Engineer: What is the target?

Analyst: An exonuclease domain-containing protein from Plectus sambesii, possibly just one domain.

Engineer: The target sequence is MAACVVPPVILLVYDFETTGLSTKTAEITQLTIMTVDEMNNRSYSAYFVPEAEISYMAAQITGLAVEIDEYGQQHLTKQGMRVPAVPPAVGMLEFVLFIEKVVAAAANDAMVLLVAHNGRRFDERFLVRYMQRFNIHTHPIWTR

Our 68-residue minibinder starts as MWIRAKAILELKSGKLVEIYYAKKPNDNVVIIEFEVDDEDYKEVLEKIAENAPLFMKDPDGLFYYDDD

The two are predicted to dock like this:
């Protein structure tokens, strides 16, 4: 394996589940992101609580539902089982903090590539929309 | 604010893969998408890493648009 100082590239693969196929209106329900490095693999994964109800059809496809507990708080279930989930604002902040942590361990001139896990014109649309929705796109990590 | 562009990568097999990428001007992070068969996925990731400077250039105004 070559120890390579040639372009310092950080490859991060991300993927998510959604409540549907509309890139304009569906919501992210799970986000994962991981490094592509055999020597130093790192990852972040979280379920998001959607802000809108999940339709019957989307629930049948995904197994996901938004339920309300005895205290009136919304939570997410998958296949009827409650999953630990966070508000999307928190999840997006944790997403960018994960990237920041990975980048902090790398050379200052490293190029960062966020690669969708095998998708076209789908994952990026959701990601950009959520970054703008929660003001993540303005974080200094993008221009460092 | 976001600029989107497309590039073509040629695999060892001769297959051509469209690589869609997006960034804001002057960002040092680029978002990349592509769709390939599972057997080609690792090769595409390797070629993307090898060609990282290409994706970091601000695009020339070539755009793709998602259908609404």

Where does it sit?

Analyst: Its third strand pairs with the target strand running from Met111 to Ala116, flanked by loops and helices. All structures and outcomes here are predictions, with no measured affinities behind them. Substitutions are always in the binder, and residues numbered above 68 are always the target's.

Engineer: What do E18D and E33Q do? Strand residue Glu18 grazes Arg120, while Glu33, on the pairing strand, touches Arg120 and Glu124 and hydrogen-bonds to the Arg121 and Glu124 backbones.

Analyst: The pair is predicted to be strongly deleterious. Asp18 makes no steady contact and Gln33 keeps only Glu124. Weaker engagement of the arginine loop may be responsible.

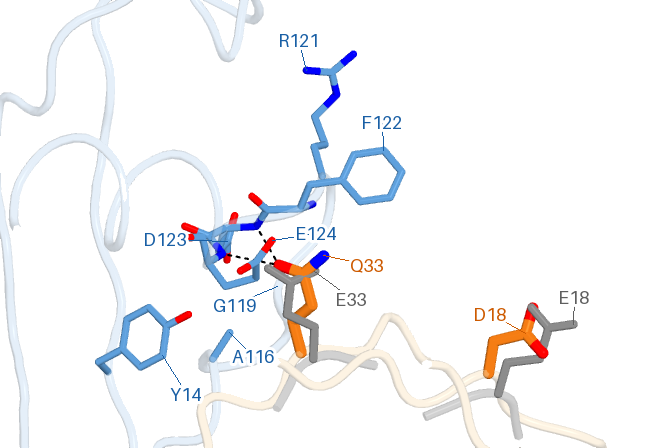
E33Q and E18D near Arg121 and Glu124, with old side chains gray, new ones orange and target residues blue. Dashes in these pictures mark polar contacts in a single prediction; some don't hold up in repeat predictions, and the text doesn't count them.

Engineer: And D27S with D67S, both in loops? Asp27 rests on Trp142, and Asp67 has no steady partner.

Analyst: This step is predicted to be beneficial and gives the new parent sequence. Ser27 hydrogen-bonds to the Trp142 backbone and touches Thr143, while Ser67 stays free. A small hydroxyl may suit the target's tail, though neither substitution is isolated.

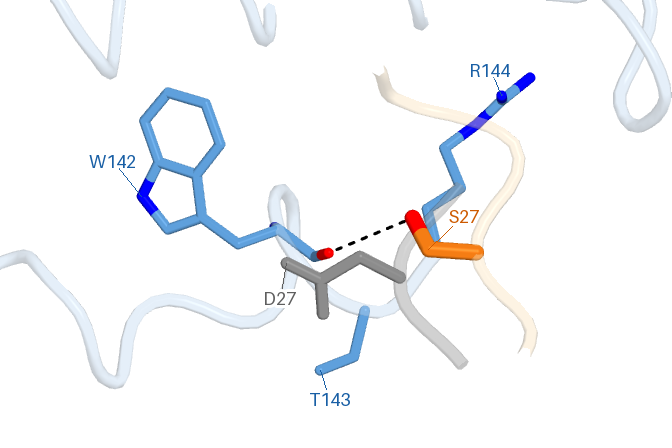
D27S beside Trp142, Thr143 and Arg144.

Engineer: W2F and E35D are also in loops. Trp2 lies against Val128, Met131 and Trp142, and Glu35 brushes Gly119 and Arg120.

Analyst: They are predicted to be neutral, so the parent sequence stays. Phe2 retains Met131 and Trp142, and Asp35 meets Arg121. The smaller ring apparently suffices here.

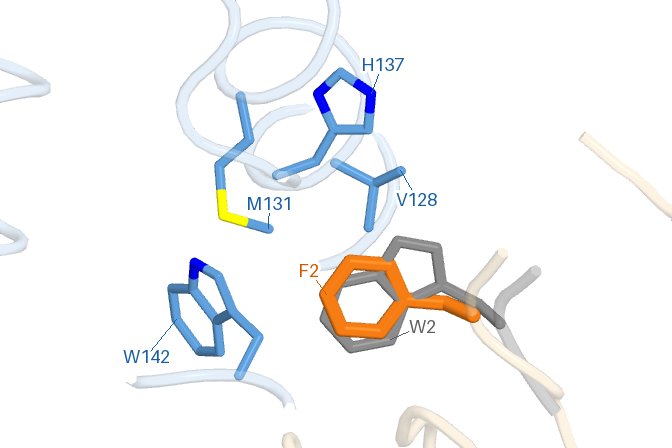
W2F among Val128, Met131, His137 and Trp142.

Engineer: What about R4K with Y41H? Arg4, in the first strand, salt-bridges Glu124 but sits near Arg125. Helical Tyr41 skims the target's Val13, Ala116 and His117.

Analyst: Again the prediction is neutral. Lys4 hardly reaches Glu124, while His41 hydrogen-bonds to the His117 backbone. The salt bridge may be worth little beside a repelling arginine.

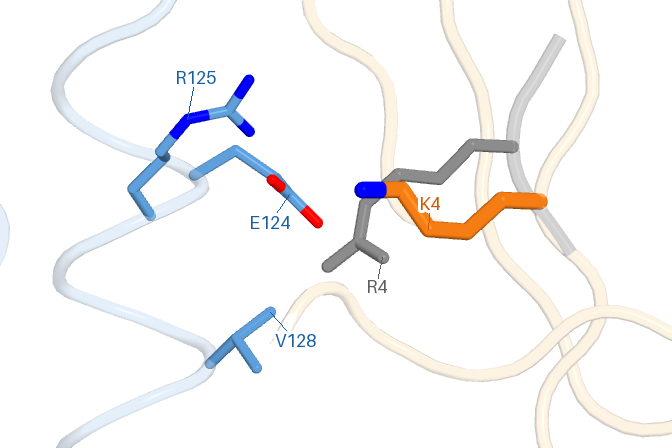
R4K near Glu124 and Arg125.

Engineer: In the helix, Ile48 grazes Leu113 and Ala52 contacts Met111. How do I48F and A52V fare?

Analyst: They are predicted to be strongly deleterious. Phe48 packs against Leu113 and Val52 keeps Met111. The added bulk may strain the helix's fit, but these contacts don't explain the drop.

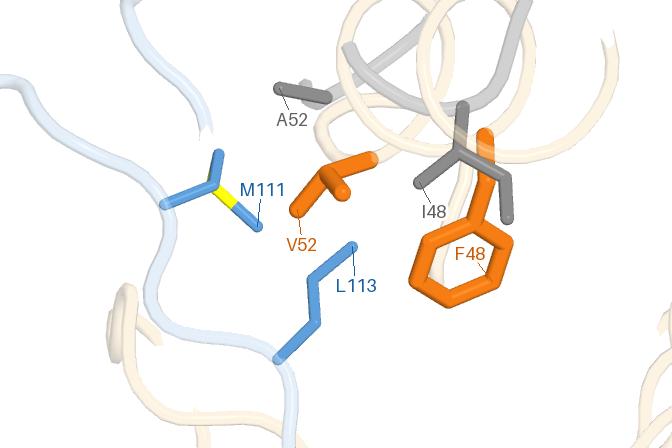
A52V and I48F by Met111 and Leu113, with the old binder overlaid on the new pose.

Engineer: N28L with V29T? Loop residue Asn28 hydrogen-bonds to Ala110, Val112 and Arg144. Val29, on the pairing strand, touches Val112, Trp142 and Arg144.

Analyst: A neutral effect is predicted. Leu28 meets Asp109 and keeps the backbone bond to Val112, while Thr29 bonds to the Ile141 backbone. Threonine's valine-like shape probably preserves the fit.

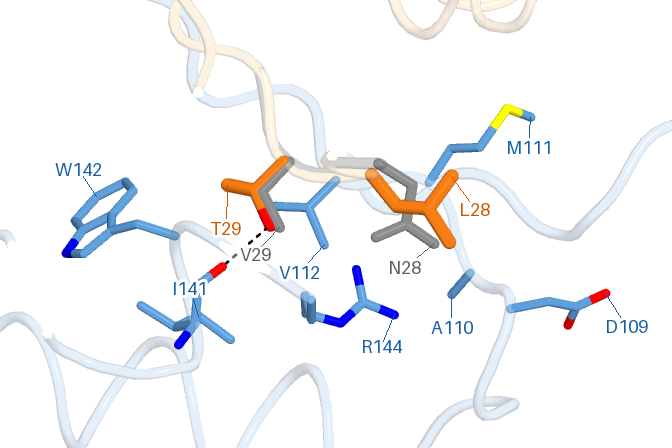
N28L and V29T near Asp109, Val112 and Ile141.

Engineer: Next come Y20R and E33D. Strand residue Tyr20 and Glu33 both lie against Arg120 and Arg121.

Analyst: That combination is predicted to be strongly deleterious. Arg20 has no steady partner, and Asp33 loses its backbone bonds while remaining near Glu124. Both changes plausibly bring charge repulsion without compensating packing.

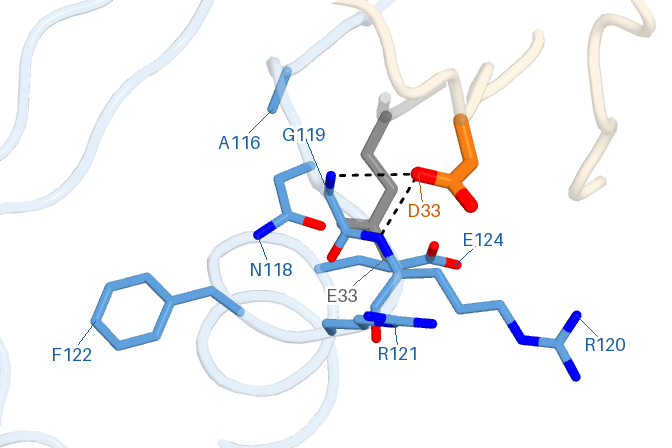
E33D near Arg120, Arg121 and Glu124.

Engineer: Suppose we take V29M and E33Y, replacing the valine on Val112 and Trp142 and the glutamate on the arginines.

Analyst: The prediction is neutral. Met29 touches Val112, Ile141 and Trp142, and Tyr33 covers Arg121 and Glu124. Packing may make up for the lost hydrogen bonds.

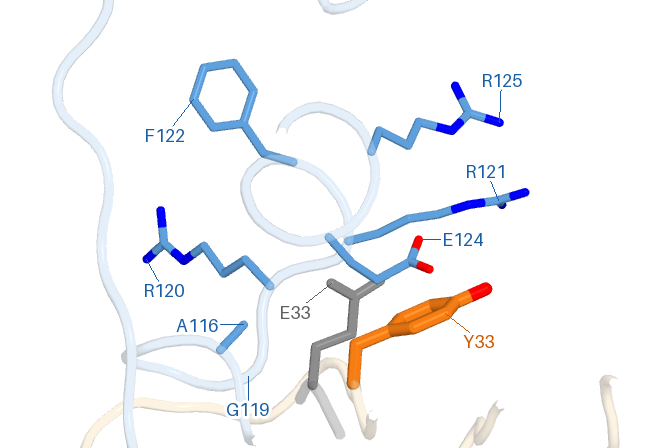
E33Y beside Arg121 and Glu124.

Engineer: What of A22H and A52I? Strand residue Ala22 touches Glu124, and Ala52 touches Met111.

Analyst: They too are predicted to be neutral, although the pose shifts. His22 loses contact and Ile52 adds Leu113. Position 52 seems able to take bulk, which casts suspicion on the earlier Phe48.

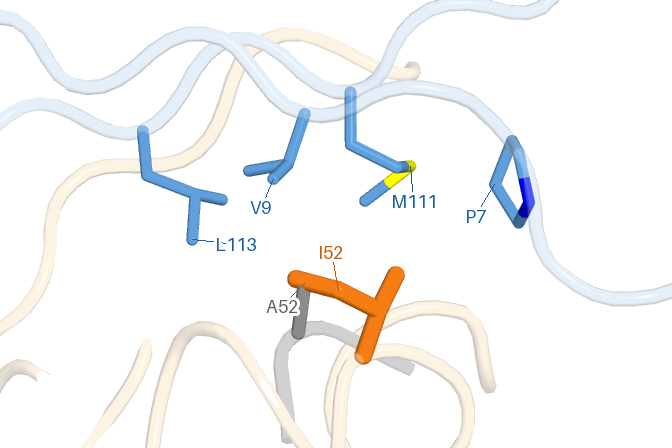
A52I beside Met111 and Leu113.

Engineer: And N28L with E33Q, changing the asparagine bonded to Ala110 and Arg144 and the glutamate on the arginines?

Analyst: Together they are predicted to be neutral. Leu28 keeps backbone bonds to Val112 and Arg144, and Gln33 touches Arg120 and Glu124. Since Gln33 is tolerated here, E18D may have driven the first step's loss, though the parent sequence differed.

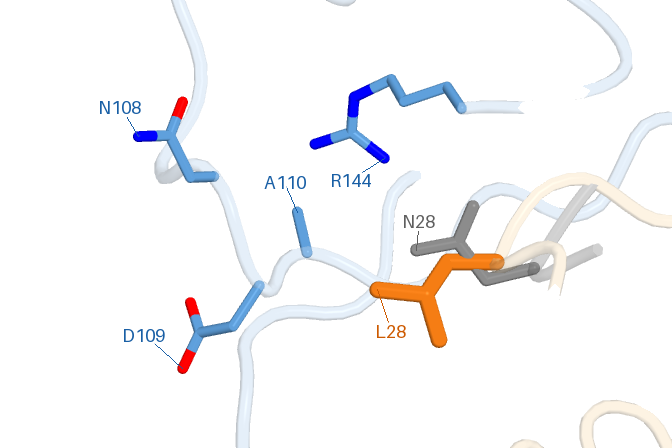
N28L near Asp109, Ala110 and Arg144.

Engineer: How about Y41E and D68N? Tyr41 skims His117, and terminal Asp68 brushes the target's Lys24.

Analyst: This step comes out neutral in the predictions. Glu41 touches Asn118 and Asn68 grazes Gln132. Such light contacts probably contribute little.

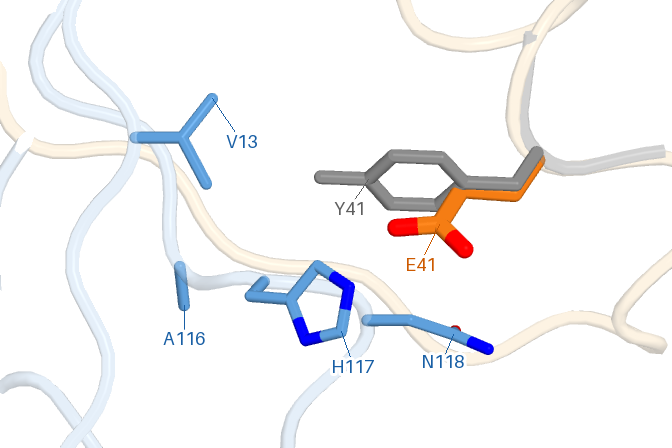
Y41E near His117 and Asn118.

Engineer: V29W with Y41L? Val29 sits on Val112, Trp142 and Arg144, and Tyr41 lightly touches His117.

Analyst: The predicted effect is strongly deleterious. Trp29 additionally reaches Ile99, Leu114 and Ile141, and Leu41 touches His117, but Trp2 and Ser27 lose contacts with Trp142. The large ring may crowd out its neighbors.

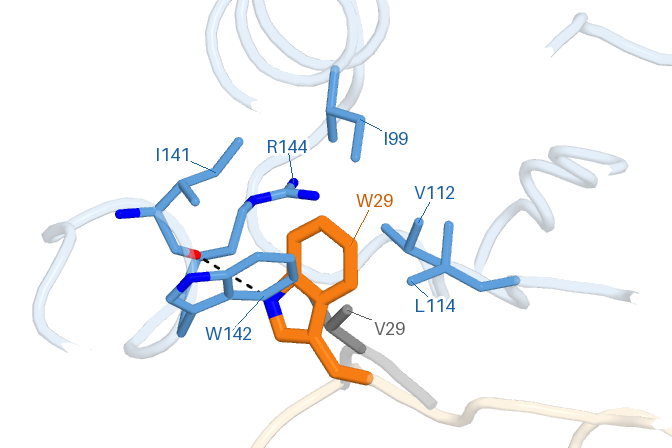
V29W among Ile99, Val112, Leu114 and Trp142.

Engineer: Consider N26G and N28K. Loop residue Asn26 grazes Thr143 and Arg144, while Asn28 bonds to Ala110, Val112 and Arg144.

Analyst: These are predicted to be beneficial, and both enter the parent sequence. Gly26 brushes Arg144. Lys28 lies against Asp109, keeping backbone bonds to Val112 and Arg144, and Trp2 gains His137. Lysine may complement the aspartate and glycine may ease the turn, but their effects aren't separable.

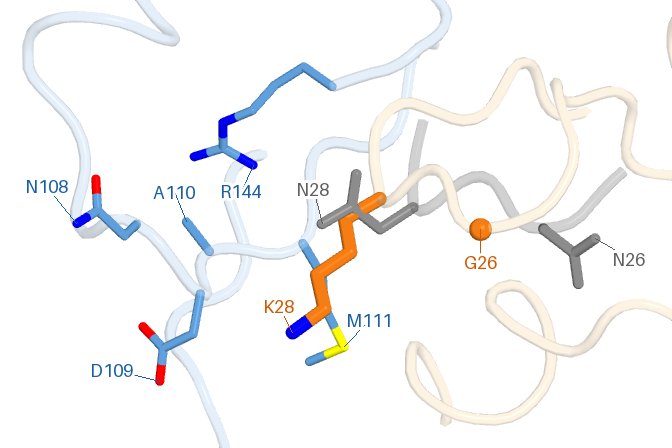
N28K and N26G near Asp109 and Arg144.

Engineer: Now I31E and F34M. On the pairing strand, Ile31 contacts Leu114, Leu127, Met131 and Trp142. Just beyond it, Phe34 covers Val115 and Gly119.

Analyst: They are predicted to be strongly deleterious. The pose shifts, Glu31 barely reaches Leu114 and Trp142, and Met34 keeps only Val115. A charge likely suits this hydrophobic patch poorly.

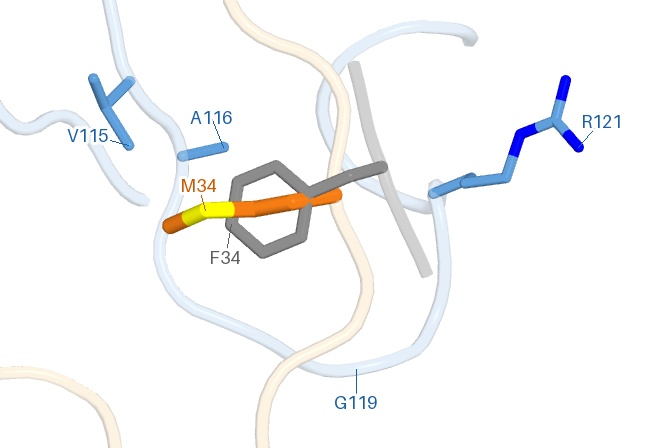
F34M near Val115 and Gly119.

Engineer: What about W2F with E33N? Trp2 now touches Met131, His137 and Trp142, and Glu33 salt-bridges Arg121.

Analyst: The step is predicted to be deleterious. Phe2 loses Met131 and the hydrogen bond to the His137 backbone, and Asn33 trades the salt bridge for a hydrogen bond to Glu124. Related changes were neutral earlier, so these interactions may matter specifically in this parent sequence.

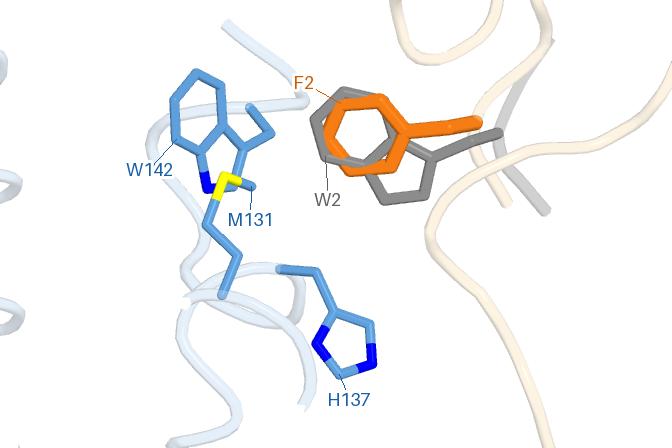
W2F by Met131, His137 and Trp142.

Engineer: K24F and D68Q? The binder's loop residue Lys24 lies along Trp142 and Thr143, and Asp68 grazes His137.

Analyst: A strongly deleterious effect is predicted. Phe24 only brushes His137, and Gln68 the target's Lys24. A rigid ring perhaps cannot follow the tail as lysine does.

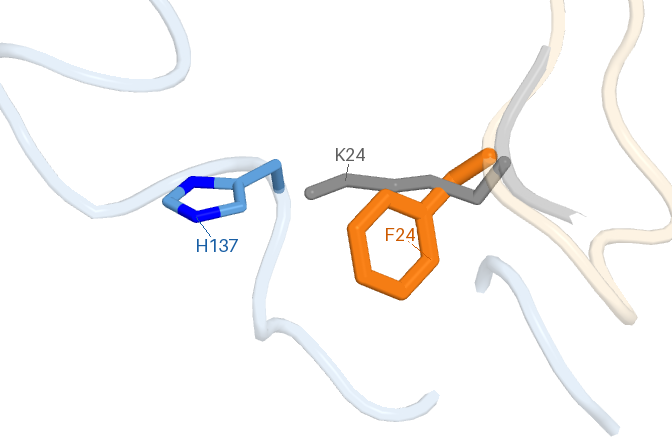
K24F near His137, with the old binder overlaid on the new pose.

Engineer: And K28F with Y41K? Lys28 touches Asp109, while Tyr41 now packs along His117 to Gly119 and bonds to the Ala116 and His117 backbones.

Analyst: The pair is predicted to be strongly deleterious, with a shifted pose. Phe28 leaves Asp109 for Val103, Val112 and Ile141, and Lys41 keeps only the His117 bond. Losing either anchor could be the cause.

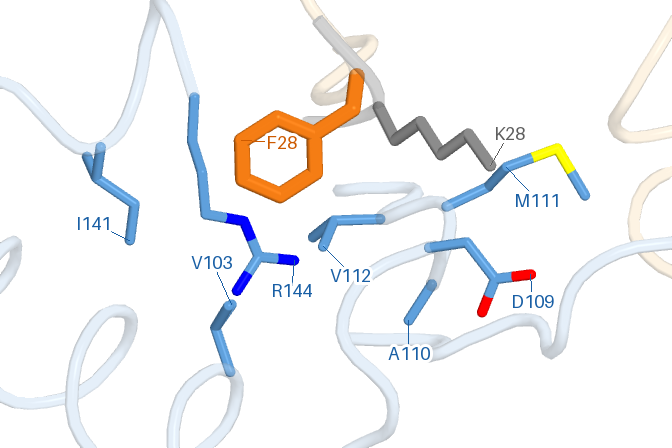
K28F among Val103, Asp109, Val112 and Ile141.

Engineer: What do V30T and D68E do? Val30 pairs its backbone with Val112 and Leu114, and Asp68 grazes His137.

Analyst: The prediction is strongly deleterious. Thr30 keeps both backbone bonds, Glu68 has no steady partner, and Lys28 leaves Asp109. A hydroxyl may be unwelcome here, but the contacts give no clear explanation.

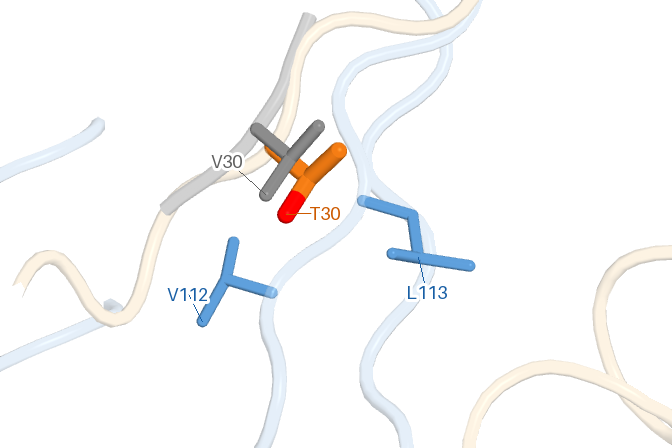
V30T beside Val112 and Leu113.

Engineer: And I31S with F34M, replacing the isoleucine in the Leu114 patch and the ring over Val115?

Analyst: These are predicted to be strongly deleterious. The pose moves, Ser31 makes only glancing contacts, and Met34 bonds to Gly119 through its backbone. Lost hydrophobic packing is the likely reason, though both changes at 31 came with F34M.

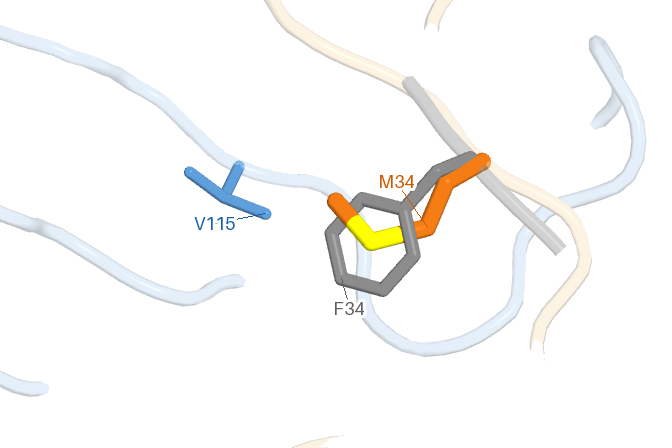
F34M near Val115, with the old binder overlaid on the new pose.

Engineer: Which design is best overall?

Analyst: The one carrying N26G, D27S, N28K and D67S, predicted to be far better than the start, with a confidently modelled interface: MWIRAKAILELKSGKLVEIYYAKKPGSKVVIIEFEVDDEDYKEVLEKIAENAPLFMKDPDGLFYYDSD

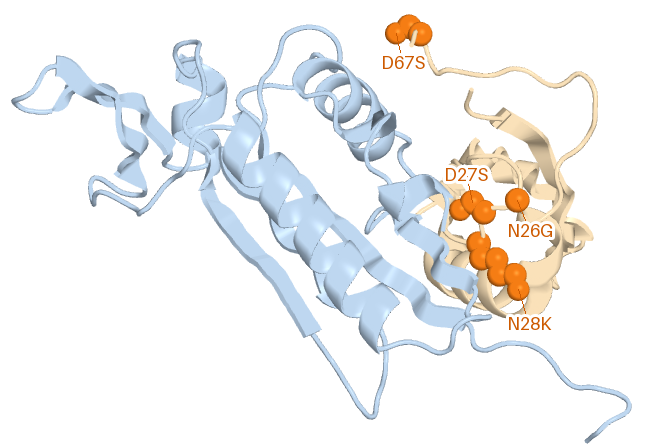
The final complex, with the target pale blue, the binder pale orange and changed side chains as orange spheres.

Engineer: So what does this target want?

Analyst: The predictions favor a strand paired with Val112 and Leu114, with valine at 30 and hydrophobic Ile31, Ile32 and Phe34 covering the surface from Leu113 to Val115 and the patch around Leu127. Near the target's tail they favor Lys24, small residues at 26 and 27, lysine at 28 toward Asp109, and a modest side chain at 29. In the final pose, Trp2 reaches His137, Glu33 pairs with Arg121, and Tyr41 lines the His117 loop, although all three positions tolerated changes earlier.

They disfavor polar residues at 30 and 31, large rings at 24, 28, 29 and 48, and shortened acids or added positive charge facing Arg120 and Arg121. Every step paired two substitutions, so these preferences remain inferences.